Designing a nanobody against a Burkholderia mallei nuclease

The site on the putative pre-16S rRNA nuclease of Burkholderia mallei posed a problem of mixed chemistry. Hydrophobic side chains lay among acidic and basic ones across strand, helix and loop, so a binder had to cover nonpolar surface without burying unpaired charges.

Target sequence: MSAALSRDATLLAFDYGEKRIGVAVGNLLTRTARALVIVRNLNREHRFKAVGELIAEWKPDALVVGLPLHPDGAPHEMTQRAMRFGNQLNGRFNLPVSWVDERYSSVEARAGLRARGDAADRVDAEAARVILQQYLDGLPDHHEFN

Starting nanobody: EVQLVESGGGLVQPGGSLRLSCAASGFSFDLYAMSWVRQAPGKGLEWVADIFNDGSGKYYVDSVKGRFTISRDNAKKSLYLQMNSLRAEDTAVYYCARAFAAGGDPAAIDHRGQGTLVTVSS

Backbone model:
């Protein structure tokens, strides 16, 4: 008898962009996400080689991809590209992919980085952390009553 | 296992130069941003510099801008810090660190080496 994911499962999350992919790592036990790396999105071979190396190192049990939606929830061009990327992750690496609505997280991540004067690449990596943290915060509490 | 080994520290007079090196192993070095951080005697960790995984972005704490240069060689899995115009306040143990992409925060470091001591004294 096994659960689909262990309660200490490791997750990688992705903020897919045309030029850069932000990556974060988190854990179901701690329910805490951390920014990890920025991957340059040069071409298909480059991005999936880099993702494959991250998966080999971190051995995630599941993946999370942000969906950049219009404020009213309507999809736009980057939404379709992010969905294709997530489907390719599932197909290439045989890992389940969950989706997170990015509308809130990008504003908060950018505000924090503007206060520090950070480059846009750092904003993208923080956005991946916020995406994963939002996912973790939305999971039901499975602990018993005390 | 991630390993980071620093070298190149020593005693130097004010105005002098040193070049620190860091040998990395046990991970895909070319995927990670890398940092130099330092700890002066009796002080906490201070972030010094970051470099992006491909070397394209370099960032420095204000106190070292124009004097220090971070660089990397991904083929050799090595990180470097060229330190020029050294001052007494640069005296510290210097650590090579693998950092999360949101650099500039010492709490974002997941691994660091044992460090190399730099002493700037007359």
């Amino acid at each position: 008898m096994s659960a689909a994911l262990s309660r200490d499962a490791t997750l990688l999350a992705f903020d897919y962009g045309e030029k850069r992919i932000g990556v974060a790592v988190g854990n179901l036990l701690t329910r805490t996400a951390r920014a990890l790396v920025i991957v340059r999105n040069l071409n298909r071979e480059h991005r999936f080689k880099a993702v494959g190396e991250l998966i080999a190192e971190w051995k995630p049990d599941a993946l999370v991809v942000g969906l950049p939606l219009h404020p009213d929830g309507a999809p736009h061009e980057m939404t379709q590209r992010a969905m294709r990327f997530g489907n390719q992750l599932n197909g290439r690496f045989n890992l389940p992919v969950s989706w997170v609505d990015e509308r809130y997280s990008s504003v908060e991540a950018r505000a924090g980085l503007r206060a520090r004067g950070d480059a846009a690449d750092r904003v993208d990596a923080e956005a991946a952390r916020v995406i994963l943290q939002q996912y973790l915060d939305g999971l039901p509490d499975h602990h018993e009553f005390n | 296992e991630v390993q980071l080994v620093e070298s190149g520290g020593g005693l130097v007079q004010p105005g002098g130069s040193l070049r620190l090196s860091c040998a990395a192993s046990g991970f895909s070095f070319d995927l990670y941003a890398m940092s130099w951080v330092r700890q002066a005697p009796g002080k906490g960790l201070e972030w010094v510099a970051d470099i992006f995984n491909d070397g394209s972005g370099k960032y420095y704490v204000d106190s070292v801008k124009g004097r220090f240069t971070i660089s990397r060689d991904n083929a050799k899995k090595s990180l470097y810090l060229q330190m020029n115009s050294l001052r007494a306040e640069d005296t510290a143990v210097y650590y090579c660190a693998r950092a999360f992409a949101a650099g500039g925060d010492p709490a974002a470091i997941d691994h660091r080496g044992q460090g190399t001591l730099v002493t700037v004294s007359s």

All structures and binding outcomes here were computed, and none was measured. Each step mutated the best design so far, called the parent. Numbering runs sequentially along each chain and follows no antibody scheme.

Step 1. Relative to the starting design, S28H, D50Y and D54E lowered predicted affinity. In CDR1, His28 pressed closer to target Glu53. In CDR2, Glu54 kept the salt bridge to target Arg40, while Tyr50 lost a faint contact with target Arg122. Binder Asn53 also lost its hydrogen bond to the backbone of target Ile38, a possible cost. The parent stayed.

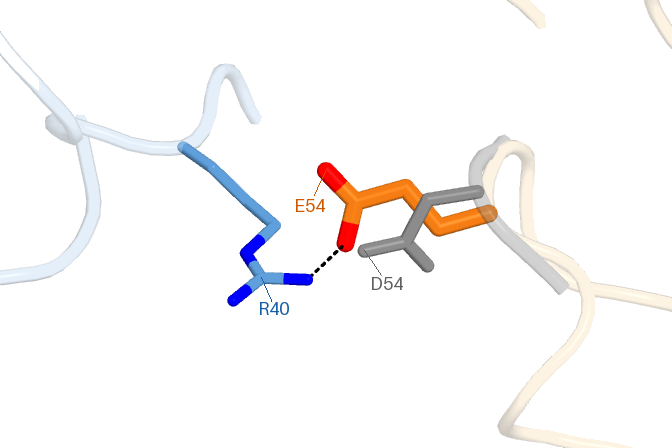
D54E beside target Arg40, with the old side chain gray, the new one orange and the target blue. Only one of the repeated predictions is pictured each time, with dashes for its possible hydrogen bonds; the text goes by what most predictions agree on, which may be fewer bonds.

Step 2. The model suggested that L31R, S56Y and Y59K greatly hindered recognition. Leu31 in CDR1 had covered target Ala50 and Leu54; in CDR2, Tyr59 had rested on target Ala119 and Ser56 had no regular partner. Putting charges at nonpolar contacts may have hurt, but the mutant could not be placed reliably. It was discarded.

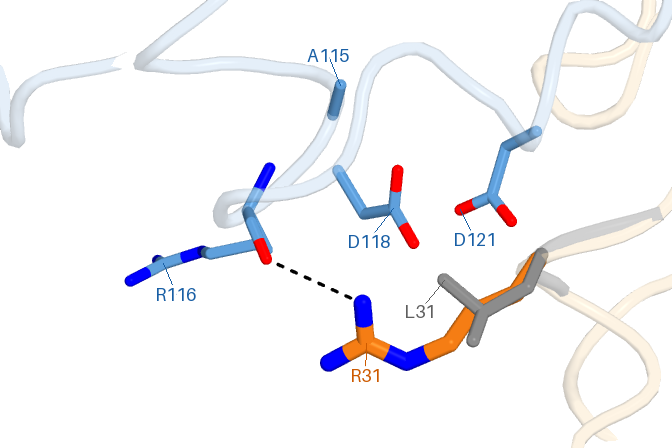
L31R with target Ala115, Arg116, Asp118 and Asp121, the old binder overlaid on the new pose.

Step 3. With A99S, F100L and G103P in CDR3, predicted binding was stronger than the parent's. Leu100 stayed against target Arg34 and Leu36 and traded Ala35 for Trp58. Pro103 settled onto target Arg122, which glycine had only grazed, while Ser99 lost a marginal contact with target Leu36. Proline may have added surface and stiffened the loop, though its effect was not isolated. All three were kept.

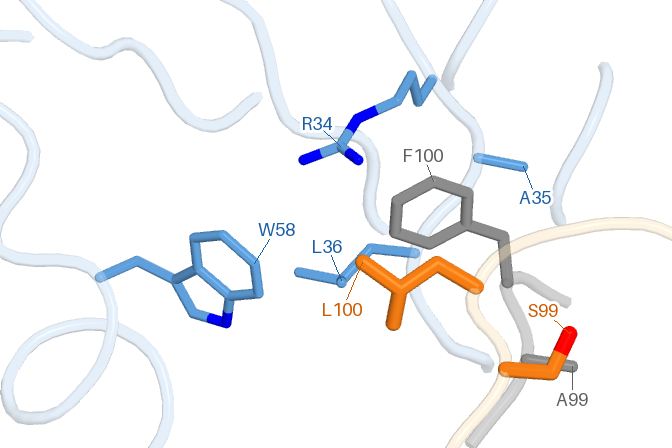
F100L and A99S with target Arg34, Ala35, Leu36 and Trp58.

Step 4. Computed ranking placed F27N, F52E and Y59D far below the parent. Binder Phe52 had leaned on target Arg122, Phe27 had brushed target Glu57, and Tyr59 had skimmed target Asp121 and Arg122. Three rings gave way to polar groups, but no dependable pose emerged to show which mattered. The parent stood.

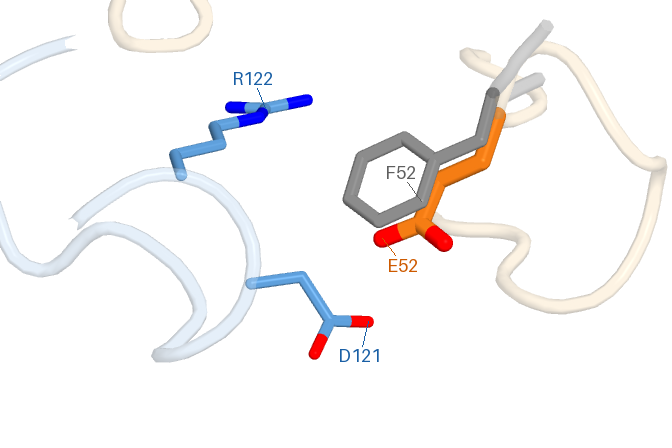
F52E with target Asp121 and Arg122.

Step 5. Carrying A33S, A102F and A108Y, the nanobody was predicted to bind more strongly. In CDR3, Ala102 had hardly reached target Arg122, whereas Phe102 lay against target Ala35, Leu113 and Glu126, plausibly covering unused surface. Tyr108 made only glancing contacts, and Ser33 in CDR1 made no lasting ones. Binder Ala101 gained packing on the target strand, and binder Ala107 a backbone hydrogen bond to target Arg34. This became the parent.

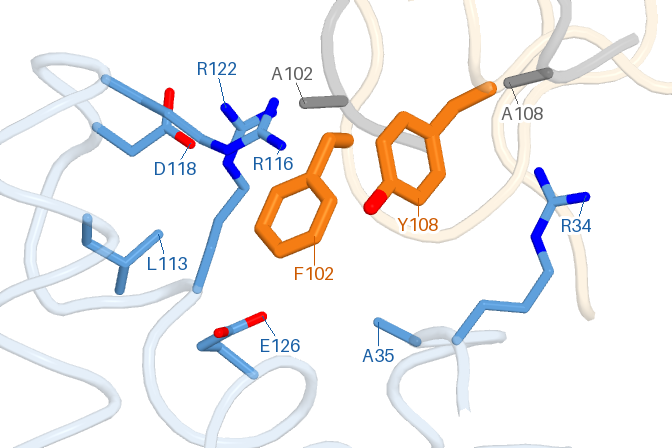
A102F and A108Y with target residues including Arg34, Ala35, Leu113 and Glu126.

Step 6. Against that baseline, G57S and A107S raised predicted affinity. Ser57 in CDR2 came just within reach of target Ala119 and Asp121, and Ser107 in CDR3 preserved the backbone bond to target Arg34. The benefit may have been indirect, since binder Asp50 gained a salt bridge to target Arg122. Both mutations went forward.

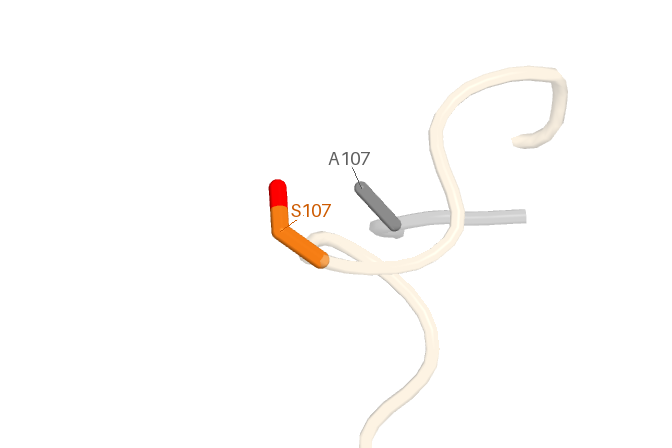
A107S, with no target residue near enough to draw.

Step 7. Modelling indicated that Y32V and P103Y severely impaired recognition. Tyr32 in CDR1 had packed against target Val37 and hydrogen-bonded to target Glu57 and Trp58, while Pro103 had sat on target Arg122. Valine lacks tyrosine's reach and hydroxyl, a plausible cause, although the new pose was too uncertain to confirm it. The pair was dropped.

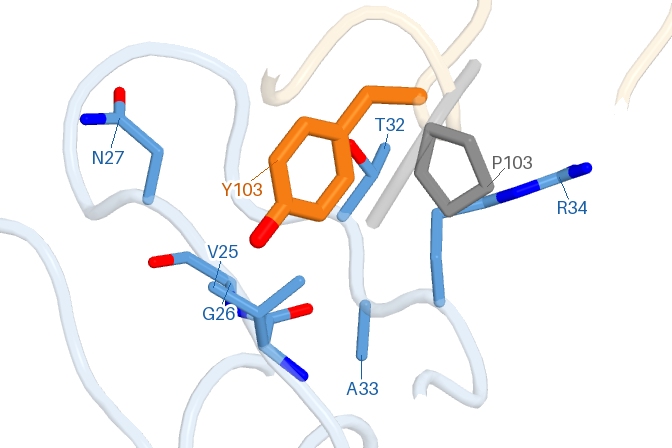
P103Y with target residues including Thr32, Ala33 and Arg34, the old binder overlaid on the new pose.

Step 8. With L100I, P103S and Y108G in CDR3, modelled binding was weaker. Ile100 held target Leu36 and added Arg34, but Gly108 gave up the ring's contact with that arginine, and Ser103 scarcely met target Arg122. Binder Ala101 and Phe102 also left target Ala35. Thinner CDR3 packing probably outweighed gains elsewhere, and the parent remained.

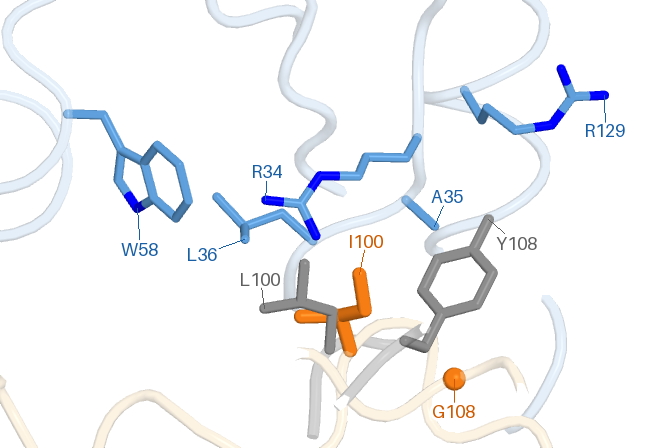
L100I and Y108G with target Arg34, Ala35, Leu36, Trp58 and Arg129.

Step 9. The calculation put Y59E, L100V and F102K far below the parent. Glu59 gained a salt bridge to target Arg122, and Val100 still touched target Leu36. Lys102, however, abandoned the phenylalanine's contacts and brought a positive charge beside target Arg116. Repulsion and lost packing may have overwhelmed the new ion pair. None was kept.

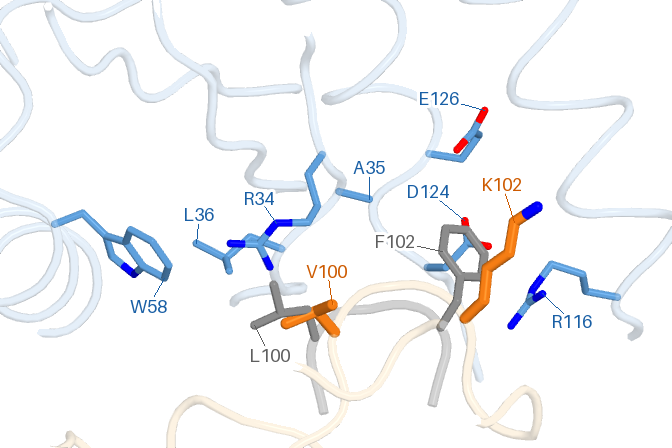
F102K and L100V with target residues including Ala35, Leu36, Arg116 and Glu126.

Step 10. Bearing S57H and R98F, the nanobody was expected to bind much more weakly. Binder Ser57 had been peripheral, whereas Arg98 in CDR3 had formed a salt bridge with target Glu57. Removing that charge seemed the likelier cause, but no trustworthy pose was found. The parent was retained.

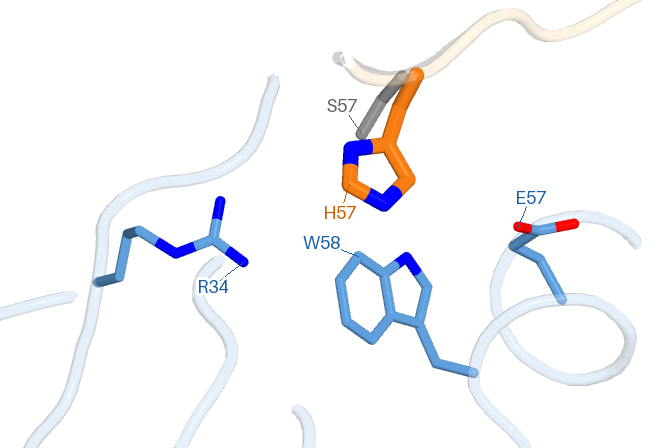
S57H with target Arg34, Glu57 and Trp58, the old binder overlaid on the new pose.

Step 11. F52G alone kept predicted affinity near the parent's. It removed CDR2 packing against target Ile38 and Asp121. Binder Asp54 lost its salt bridge and binder Ala101 its strand contacts, while Phe102 in CDR3 picked up target Asp118. The contacts did not explain why so much loss cost so little. Phe52 stayed.

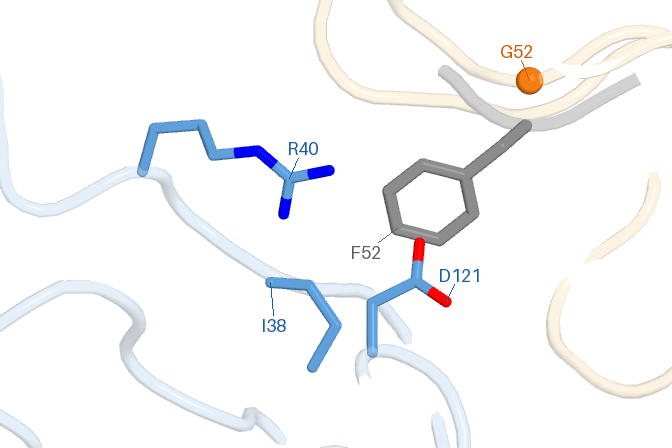
F52G with target Ile38, Arg40 and Asp121.

Step 12. The model suggested that A101G slightly enhanced recognition. This CDR3 alanine had packed against target Ala35 and shared a backbone hydrogen bond with target Leu36; glycine made only faint contacts. Binder Phe102 and Pro103 now reached target Ala119, and binder Asp54 packed against target Arg40. Glycine's flexibility perhaps let the loop resettle, and it was adopted.

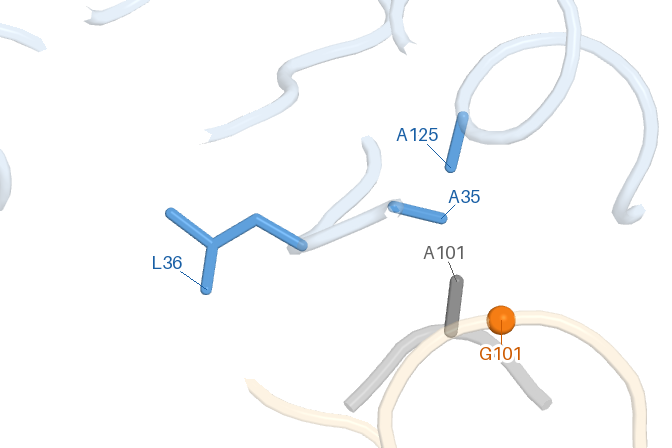
A101G with target Ala35, Leu36 and Ala125.

Step 13. With P103Y alone, predicted binding was slightly stronger. Proline had rested on target Ala119 and Arg122. Tyrosine instead spanned target Ala35, Asp124 and Glu126 and hydrogen-bonded to the last, apparently suiting this partly polar patch. Binder Gly101 recovered the backbone bond to target Leu36, though some packing elsewhere disappeared. Tyr103 was kept, and its success pointed to Y32V as the likely problem in step 7.

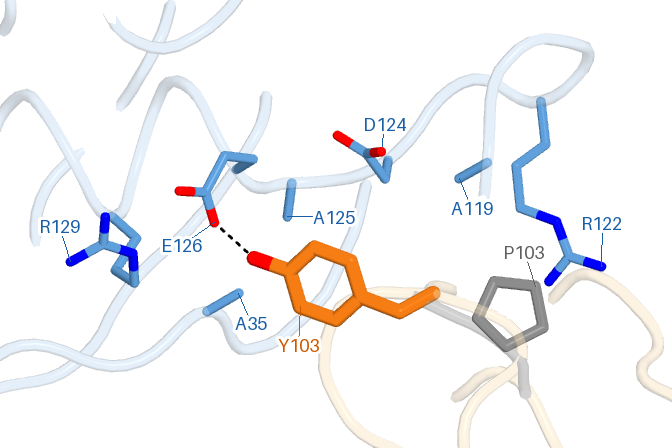
P103Y with target residues including Ala35, Arg122, Asp124 and Glu126.

Step 14. Computation ranked L100I, F102I and Y103S far below the parent. Ile100 exchanged target Arg34 for Trp58, and Ile102 swapped a backbone bond to target Arg122 for contact with target Arg116. Ser103 bonded to target Arg122 but lost the tyrosine's whole patch. The pose shifted and binder Asp50 lost its salt bridge, suggesting that these CDR3 side chains had helped seat the nanobody. The mutations were rejected.

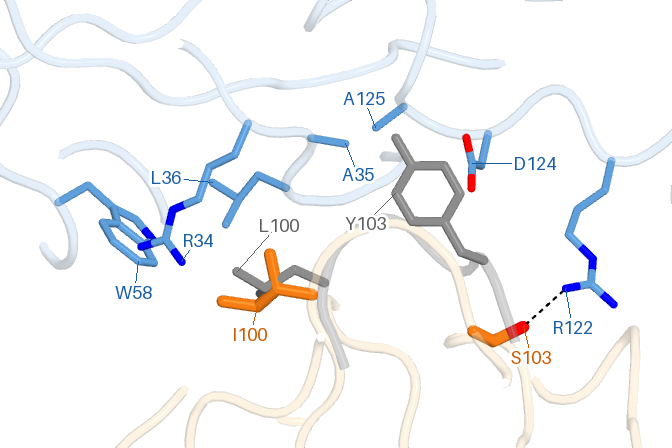
Y103S and L100I with target residues including Arg34, Leu36, Trp58 and Arg122.

Step 15. Carrying N53I and Y103H, the design was predicted to be a far weaker binder. Ile53 touched target Arg40 but could not replace asparagine's hydrogen bond to the target Ile38 backbone. His103 made backbone bonds to target Arg116 and Arg122, leaving the patch around target Glu126. Either loss could have mattered, and the parent stood.

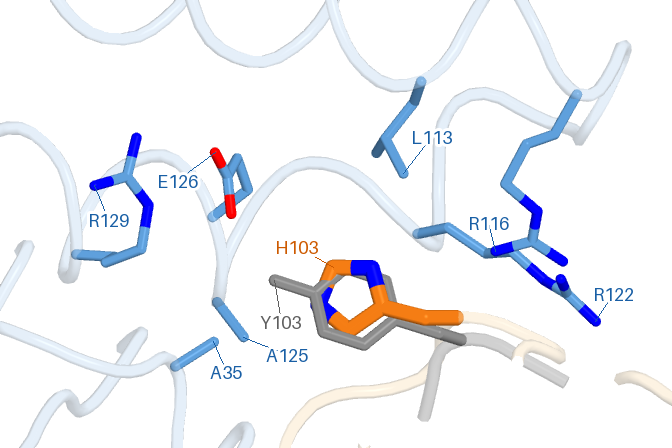
Y103H with target residues including Ala35, Arg116, Arg122 and Glu126.

Step 16. Compared with the parent, Y32I, G104S and D110V sharply lowered predicted affinity. Gly104 and Asp110 in CDR3 had only skirted the target, whereas binder Tyr32 had hydrogen-bonded to target Glu57 and Trp58. As in step 7, an aliphatic replacement accompanied an unresolved pose, implicating the tyrosine without isolating it. The set was discarded.

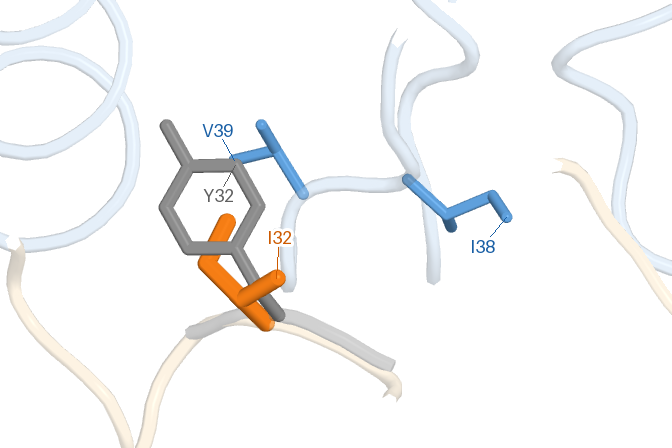
Y32I with target Ile38 and Val39, the old binder overlaid on the new pose.

The best design came from step 13 and carried A33S, G57S, A99S, F100L, A101G, A102F, G103Y, A107S and A108Y. It was predicted to bind far better than the start, with a confidently modelled interface.

Final sequence: EVQLVESGGGLVQPGGSLRLSCAASGFSFDLYSMSWVRQAPGKGLEWVADIFNDGSSKYYVDSVKGRFTISRDNAKKSLYLQMNSLRAEDTAVYYCARSLGFYGDPSYIDHRGQGTLVTVSS

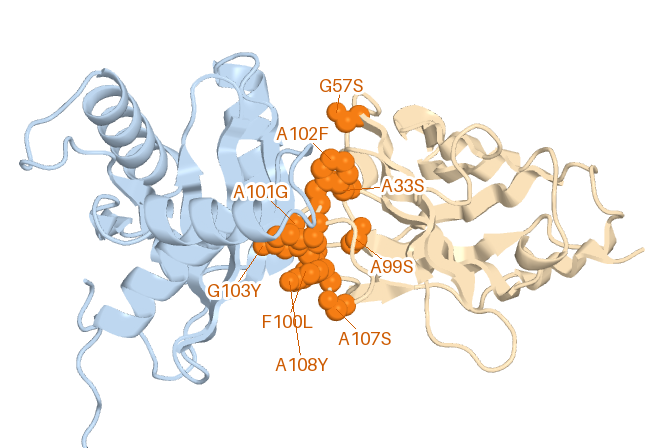
The final complex, with the target pale blue, the binder pale orange and side chains differing from the start as orange spheres.

In CDR3, the predictions favored leucine at 100 against target Arg34 and Leu36, glycine at 101 pairing with the target backbone, and aromatic rings at 102 and 103, with Tyr103 bonding to target Glu126. Only Gly101 and Tyr103 showed gains on their own, both slight.

Elsewhere, the favored designs kept nonpolar Leu31 on target Ala50 and Leu54, Tyr32 bonded to target Glu57 and Trp58, and Asn53 bonded to the target Ile38 backbone. Binder Arg98, Asp54 and Asp50 complemented target Glu57, Arg40 and Arg122, respectively, while the ring of binder Phe52 appeared dispensable.

The predictions disfavored binders with an aliphatic residue at 32, a positive charge at 31 or 102, either charge at 59, a hydrophobic residue at 53 or 98, a beta-branched one at 100, or serine or histidine at 103. Each of these came with other mutations, so each warning remained an inference.